A site built from strands and loops poses a mixed chemical problem: nonpolar patches have to be covered, while charged side chains and exposed backbone need partners to replace the water they lose. The target here was such a surface, on a cupin domain-containing protein from Alphaproteobacteria. All structures and binding outcomes below were predicted by computation, and none was measured.

Target sequence: MTETVPPKAHPPAATLRGSSTGYAAIPGTRFEMRENGLLAASRGAYTARHFRVIEGGAVEQDMHWHDAEFQYVHVLKGEIEFELQDNEIKTLGAGDAIWLPRASLHRVTRVSADLEFLEIFSPAEVATVPARE

Starting binder sequence: MEDYSDEELREVLKELYEILSTKSYFEQYEAIDELIKKVEGSESLELFLLFFKHSTNRKAMKKLLKEYEKNLEAAKKFIELAKKHPGAFKYFSV

This is the structural model for those sequences.
């Protein structure tokens, strides 16, 4: 029995080169970000962004969640500290990661000066929703 | 040529600062959506507003808006950077 439904169109496989892009400072934050090309290669299905920090220390961020099916933060260097729901504090170092599904309240509270991390979302177009006051 | 005027940008800065200063967190989200509708026809101003809509540090954003009020060219430079990387700046988070 052979299938008769044409396969869905899918983007071709792509190599995404980290050495080909520079970081841009994100205004009003201590972060610099660079694209890795996944958004374009996946035709909008996923984002993956590399971050580093301008300066380590305490981070002021409001509690929020993302209207996304998938958010994944993977620490490449240094440390990042999250406050989660119920004031739980989690510190991640190199090799550690956190998965943050829809409705997972969180905020960043502290970063080391040498922090680098990868952040991945699906879908790519993501609303960030503040905690209710 | 830009798809917005200096005066349109100044008005957006003023209105956005007022929203961040006077609305609850939940209300800010809706209020910014209404402001996006007012700038229909300017993809540049829409992108600018989306960055603030999805920001997670209201205090830092108010400070940034005051800096942009004093230095409109800095706001324009950010708009051009964001247009170069719309997926990144439109949805900045952590």
């Amino acid at each position: 029995m052979t299938e008769t439904v044409p396969p869905k169109a899918h983007p071709p496989a792509a190599t995404l080169r980290g050495s080909s892009t520079g970081y841009a400072a994100i205004p009003g934050t201590r972060f610099e970000m660079r694209e890795n090309g996944l958004l374009a290669a996946s035709r909008g299905a996923y984002t993956a962004r590399h971050f580093r920090v301008i300066e380590g220390g305490a981070v002021e961020q409001d509690m929020h969640w993302h209207d996304a099916e998938f958010q994944y933060v993977h620490v490449l260097k240094g440390e990042i500290e999250f406050e989660l729901q119920d004031n739980e504090i989690k510190t991640l170092g190199a090799g550690d990661a956190i998965w943050l599904p829809r409705a997972s309240l969180h905020r960043v509270t502290r970063v080391s000066a040498d922090l680098e991390f990868l952040e991945i979302f699906s879908p790519a177009e993501v609303a960030t929703v503040p905690a209710r006051e | 040529m830009e798809d917005y005027s200096d005066e349109e940008l100044r008005e957006v800065l003023k209105e956005l600062y007022e929203i961040l200063s006077t609305k609850s967190y939940f209300e800010q989200y809706e209020a910014i959506d209404e402001l996006i509708k007012k700038v229909e026809g300017s993809e540049s101003l829409e992108l600018f507003l989306l960055f603030f809509k999805h920001s997670t540090n209201r205090k830092a954003m108010k400070k940034l808006l005051k800096e942009y009020e004093k230095n409109l060219e800095a706001a324009k430079k950010f708009i051009e950077l964001a247009k170069k990387h719309p997926g990144a700046f439109k949805y900045f988070s952590v």

The starting design was a helical minibinder of 94 residues, ending in a loop that lay against the target's strands. Each trial made substitutions in the template, meaning the best design so far, and was compared with it.

## Trial 1

The binder substitutions F51Y, R58M, F78R and F89W were examined together. F51, F78 and F89 had covered target A24, I26, P27 and M33, while R58 had bonded to target D62 and E133. Predicted binding was greatly diminished. No reliable pose emerged, leaving the cause unresolved.

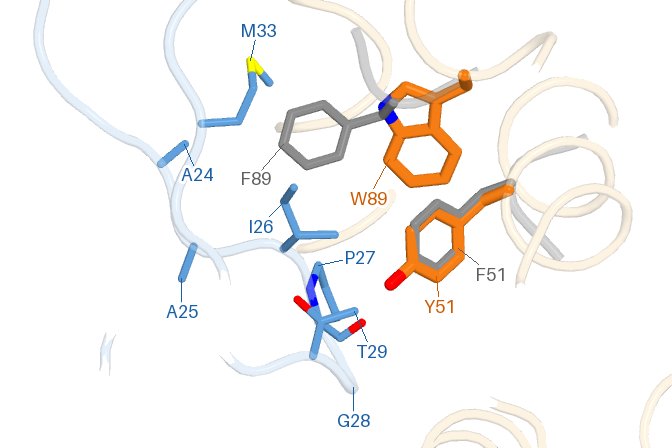
F89W and F51Y are laid onto the earlier design's pose near target A24, I26 and M33, with old side chains gray, new ones orange and target residues blue. Each close-up shows one of several predicted models, with close polar atoms joined by dashes; the description keeps to bonds found in a majority of the models.

## Trial 2

R58A, L64F, L81Y and F89I altered the salt-bridge partner of target E133 and nonpolar contacts with target P27, A24, I26 and M33. Afterward, the predicted affinity was far lower. The variant could not be placed with confidence, so no single substitution could be blamed.

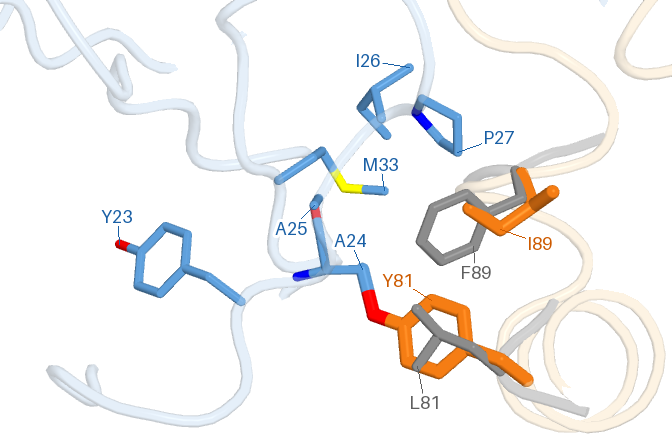
L81Y and F89I are shown near target A24, I26 and M33.

## Trial 3

F51R, K59N, A60L and L64G came next. F51 and L64 had rested on target I26 and P27, while K59 and A60 only grazed target E60 and G28. The set was predicted to be strongly detrimental. The pose was uncertain, though a charge and a glycine plausibly made poor cover for a nonpolar loop.

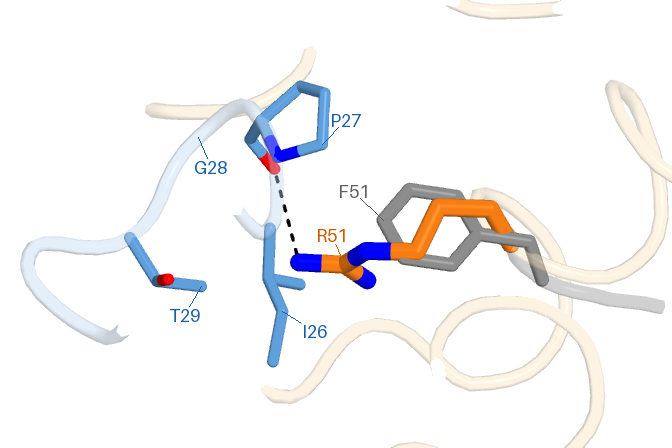
F51R is shown beside target I26 and P27.

## Trial 4

S93G removed a small side chain that had leaned on target F121. Modelled binding was enhanced, and the variant became the template. G93 only brushed target R49, H66, E119 and F121, so new contacts did not explain the gain. Glycine may have relieved crowding or freed the backbone.

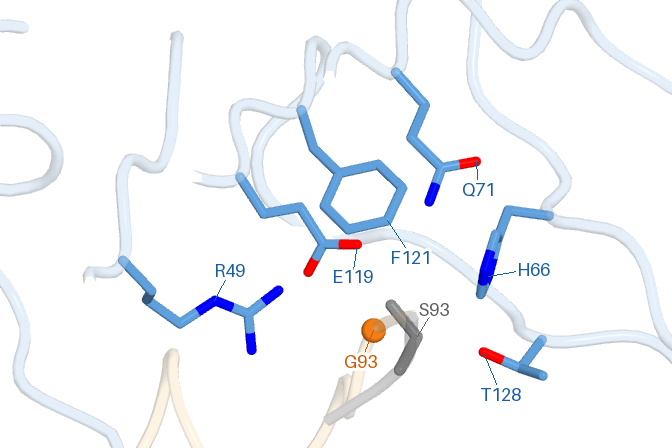
S93G is shown among target R49, H66, E119 and F121.

## Trial 5

G93H put a ring where glycine had skimmed target R49, H66, E119 and F121. The computed affinity was lower, and glycine stayed. Histidine did settle against target F121 and V126, so added contact was not enough. This position apparently valued smallness or flexibility more.

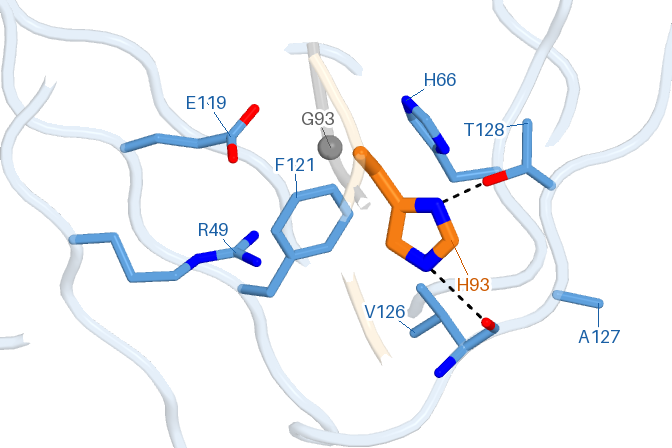
G93H is shown near target F121 and V126.

## Trial 6

F51L replaced the binder ring lying against target I26 and P27. It was predicted to be detrimental relative to the template. Leucine kept no lasting contact, although binder G87 gained a backbone hydrogen bond to target E35. Being nonpolar was not sufficient: the ring's reach and flat face probably mattered.

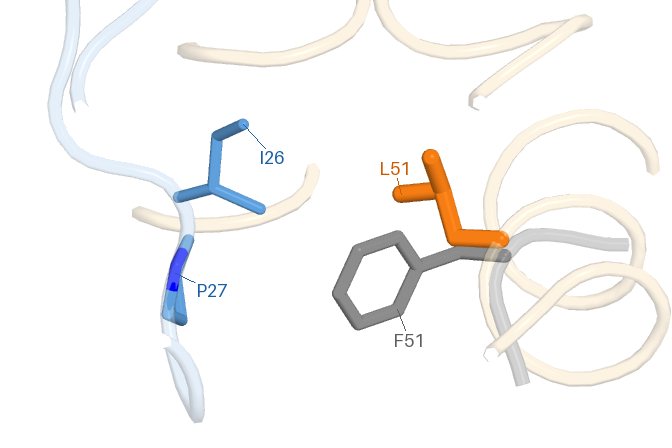
F51L is shown beside target I26 and P27.

## Trial 7

H54I changed a residue that had touched target A127 and T128 and hydrogen-bonded to the T128 backbone. Predicted binding was diminished. Isoleucine hardly reached T128, and binder F26 and A88 lost contacts elsewhere. Exposed backbone seemed to call for a polar partner, which a hydrocarbon side chain cannot be.

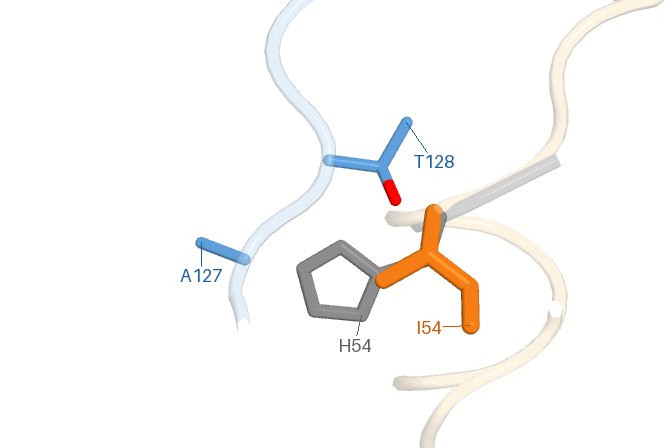
H54I is shown beside target A127 and T128.

## Trial 8

N57R, Y68L, K90I and Y91L were combined. N57 had bonded to the target's E60 backbone, and Y91 had met target R49, E125 and V126; Y68 and K90 were marginal. The modelled affinity was lower. R57 shifted to target T29 and Q61, L91 kept the backbone bond to R49, and L68 and I90 made no steady contact. Lost bonds to target E60 and, from binder R58, to D62 may have contributed.

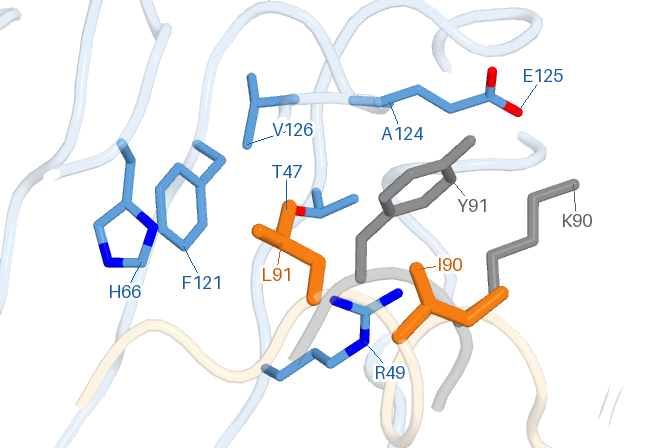
Y91L and K90I are shown near target R49, F121, E125 and V126.

## Trial 9

H54N, N57S, A88L and Y91N altered contacts with target T128, E60, M33 and E35, and E125 and V126, respectively. The set was predicted to be beneficial, and all four entered the template. N54 hydrogen-bonded to target T128 through both side chain and backbone, and N91 added a side-chain bond to target R49. S57 still touched E60, and L88 covered M33 and E35. Compact amides may have suited these polar partners, but no substitution was isolated.

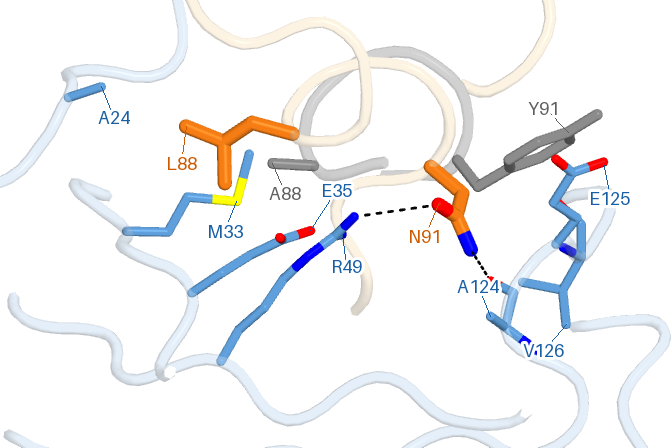
Y91N and A88L are shown near target M33, E35, R49 and V126.

## Trial 10

T56Y, M61F, F78Y and G87E were examined. T56 had engaged target Q61, D62 and H64, M61 and F78 had touched target G28 and P27, and G87 had bonded to target R49. Computed binding was greatly diminished. Y56 turned toward target T29 and V59, Y78 stayed on P27, F61 lost contact, and E87 scarcely met R49. Added bulk may have displaced the binder, since its N54 and L88 also lost backbone bonds.

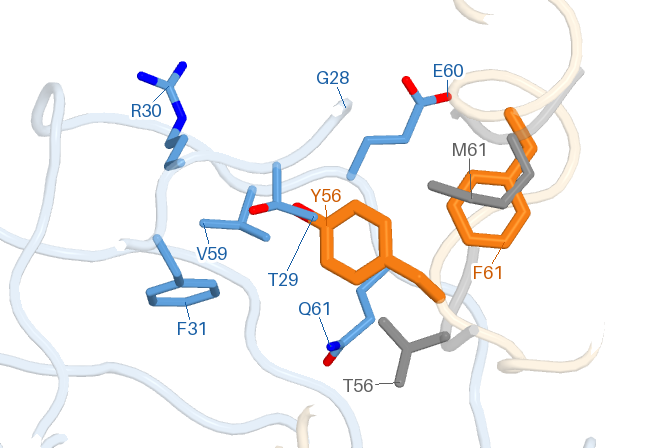
T56Y and M61F are shown near target G28, T29, V59 and Q61.

## Trial 11

Y25F, F51L, S57A and R58N changed residues touching target D62 and P130, I26 and P27, E60, and D62, respectively. The predicted affinity was far lower, with no dependable pose. F51L had already been unfavorable alone, but the others' share remained unknown.

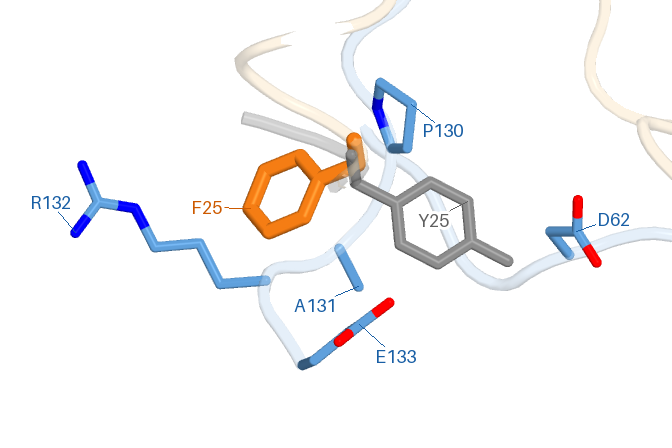
Y25F is shown near target D62 and P130.

## Trial 12

A60F, M61G, F78M and L88Q followed. A60 had been peripheral, M61 and F78 had covered target G28 and P27, and L88 had met target M33, E35 and R49. The set was predicted to be strongly detrimental. F60 reached target G28 and E60, and Q88 bonded to E35 but lost the R49 bond. G61 and M78 made no lasting contact, and binder F51 left target I26, so uncovering that loop probably outweighed the gains.

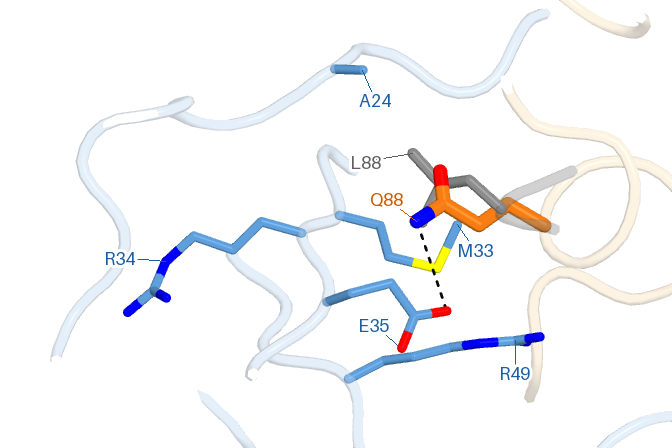
L88Q is shown near target M33, E35 and R49.

## Trial 13

Y17L, Y25P, T56P and F92N were examined together. Y17 had no steady contact, Y25 and T56 had side-chain hydrogen bonds to target D62 and Q61, and F92 had touched target I26 and M33. Predicted binding was enhanced, and all four were carried forward.

L17 remained off the interface, P25 lay against target D62 and P130, and N92 still met I26. P56 kept the backbone pairing with D62 and fitted against target Q61, H64 and T128. Proline restricts the backbone, which may have repaid the lost hydrogen bonds, though the credit could not be divided.

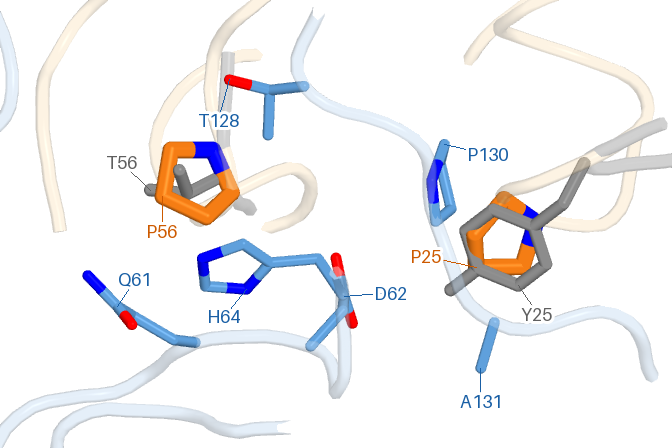
T56P and Y25P are shown near target Q61, D62, H64 and P130.

## Trial 14

P25S, F26M, F51R and N54V altered contacts with target D62 and P130, V129 and R132, I26 and P27, and A127 and T128, respectively. The modelled affinity was far lower. S25 bonded to target E133 and M26 moved to P130, but R51 only skirted its loop and V54 kept just the bond from its own backbone. These losses echoed those of F51L and H54I and probably contributed.

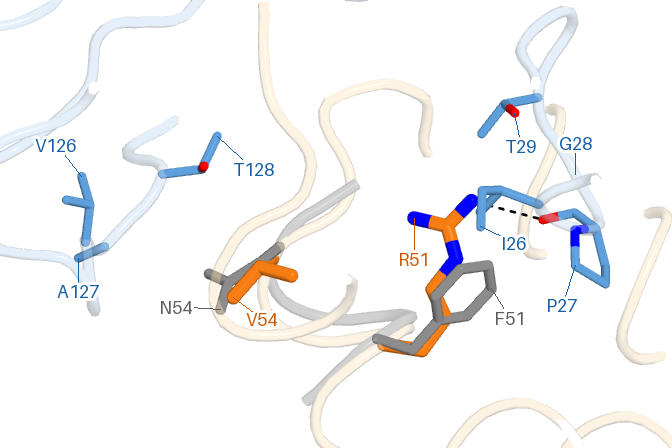
N54V and F51R are shown near target I26, P27 and T128.

## Trial 15

Y29W, F51M, N54D and L64F came next. Y29 had spanned target A127 to P130, N54 had bonded to T128, and F51 and L64 had shared target P27. The set was predicted to be detrimental. W29 and D54 bonded to the T128 backbone and F64 stayed on P27, but M51 hardly reached target I26. Losing the ring at 51 was again a plausible cause, alongside lost bonds to target E60 and D62.

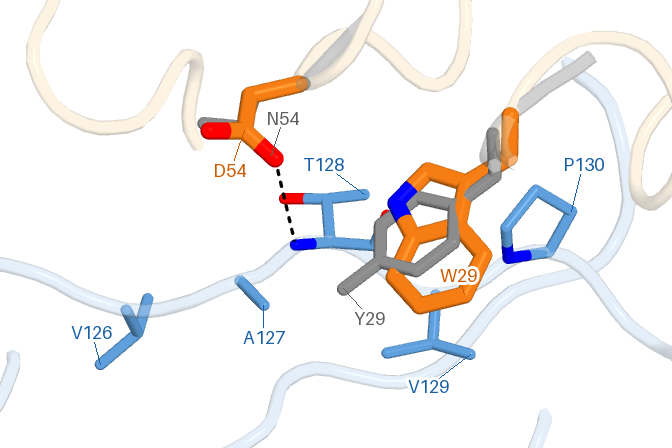
Y29W and N54D are shown beside target T128, V129 and P130.

## Trial 16

P25F, F26E, S57N and G93T were combined. P25 and F26 had covered target D62, V129, P130 and R132, S57 had bonded to target E60, and G93 had sat loosely near target H66 and E119. Computed binding was greatly diminished. F25 and N57 kept similar contacts, while E26 lost V129 and R132. T93 bonded to E119, but binder V94 lost its bond to target H106, consistent with a preference for glycine at 93.

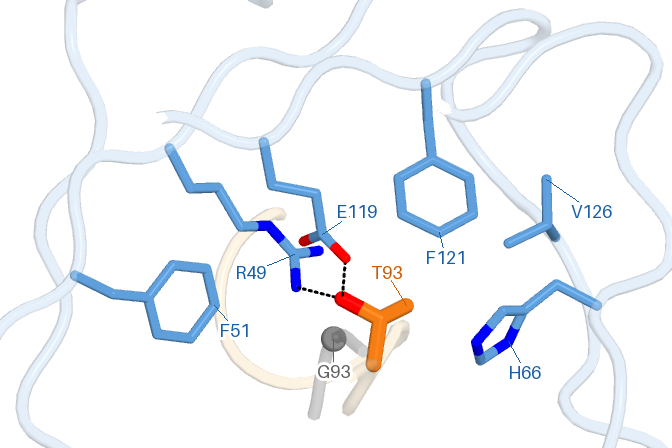
G93T is shown near target H66 and E119.

## Trial 17

Y29L, N54D, L88M and K90R changed residues contacting target A127 to P130, T128, M33 and E35, and E125, respectively. The predicted affinity was about the same, and the template stood. L29 touched only P130, but D54 kept the T128 bonds, M88 covered M33 and E35, and R90 retained the salt bridge to E125. Largely preserved chemistry likely explained the tolerance, although opposing effects may have cancelled.

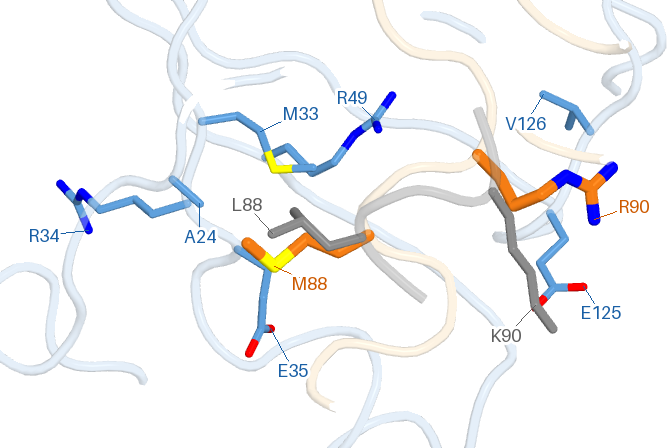
L88M and K90R are shown near target M33, E35, R49 and E125.

## Trial 18

P25F, S57A, K59R and G87K followed. P25 had touched target D62 and P130, S57 and K59 had bonded to target E60, and G87 had brushed target E35. The set was predicted to be strongly detrimental. F25 kept its contacts and K87 reached target L39 and E125. A57 lost its hydrogen bond, R59 switched to D62, and binder R58 lost its backbone bond there, suggesting a disturbed polar network.

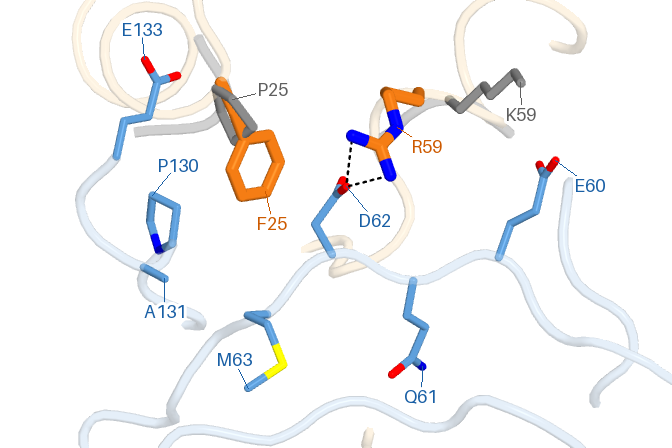
P25F and K59R are shown near target E60, D62 and P130.

## Trial 19

N54S, M61S, F78Y and L88A altered contacts with target T128, G28, P27, and M33, E35 and R49, respectively. Modelled binding was diminished, and the template was retained. Y78 stayed on P27 and A88 kept most contacts, but S54 lost the side-chain bond to T128 and S61 left G28. The shorter side chains probably fell short of their partners.

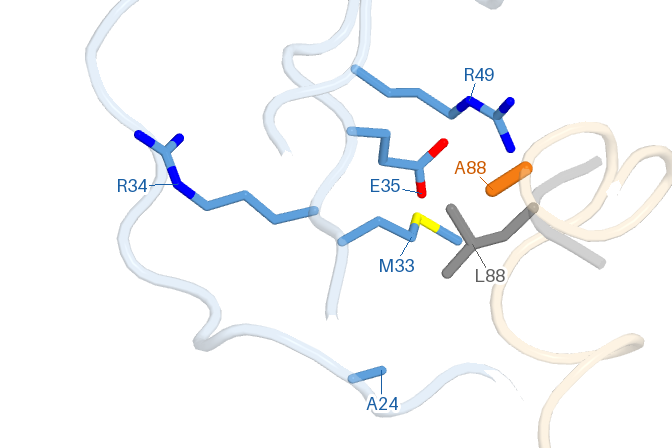
L88A is shown near target M33, E35 and R49.

## What the predictions favored

The best design came from trial 13 and carried Y17L, Y25P, H54N, T56P, N57S, A88L, Y91N, F92N and S93G. It was predicted to bind far better than the start, with a confidently modelled interface.

Final binder sequence: MEDYSDEELREVLKELLEILSTKSPFEQYEAIDELIKKVEGSESLELFLLFFKNSPSRKAMKKLLKEYEKNLEAAKKFIELAKKHPGLFKNNGV

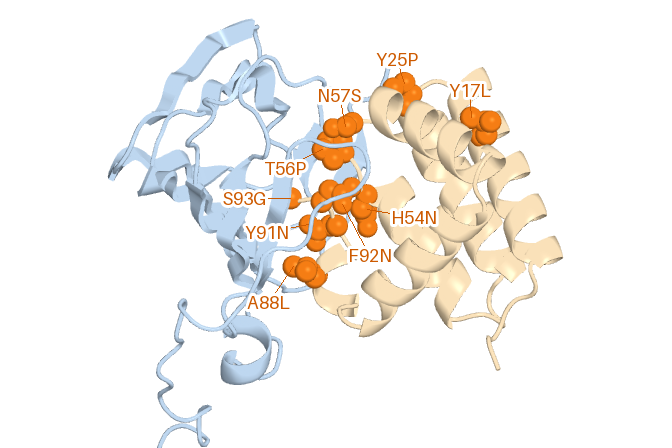
The final complex is shown with the target pale blue, the binder pale orange and side chains that differ from the start as orange spheres.

The predictions favored nonpolar cover for the target's I26 to G28 loop, supplied by binder F51, M61, L64 and F78, with the clearest case for phenylalanine at 51. Along target A127 to P130, they favored the rings of binder P25, F26 and Y29, plus a side chain at 54 able to hydrogen-bond to backbone, such as asparagine. Target E60 and D62 were met by backbone bonds from binder P56 and R58, a hydrogen bond from S57 and a salt bridge from K59.

In the binder's terminal loop, the favored design had nonpolar L88 and F89 over target M33, a positive charge at 90 for target E125, and N91 for target R49. Glycine at 93 preceded V94, which bonded through its backbone to target H64, H106 and E119 and nestled against V108 and F117.

The predictions argued against losing the ring at binder position 51, placing a hydrocarbon at 54, or enlarging 93. Most other preferences rested on combined substitutions and were less certain.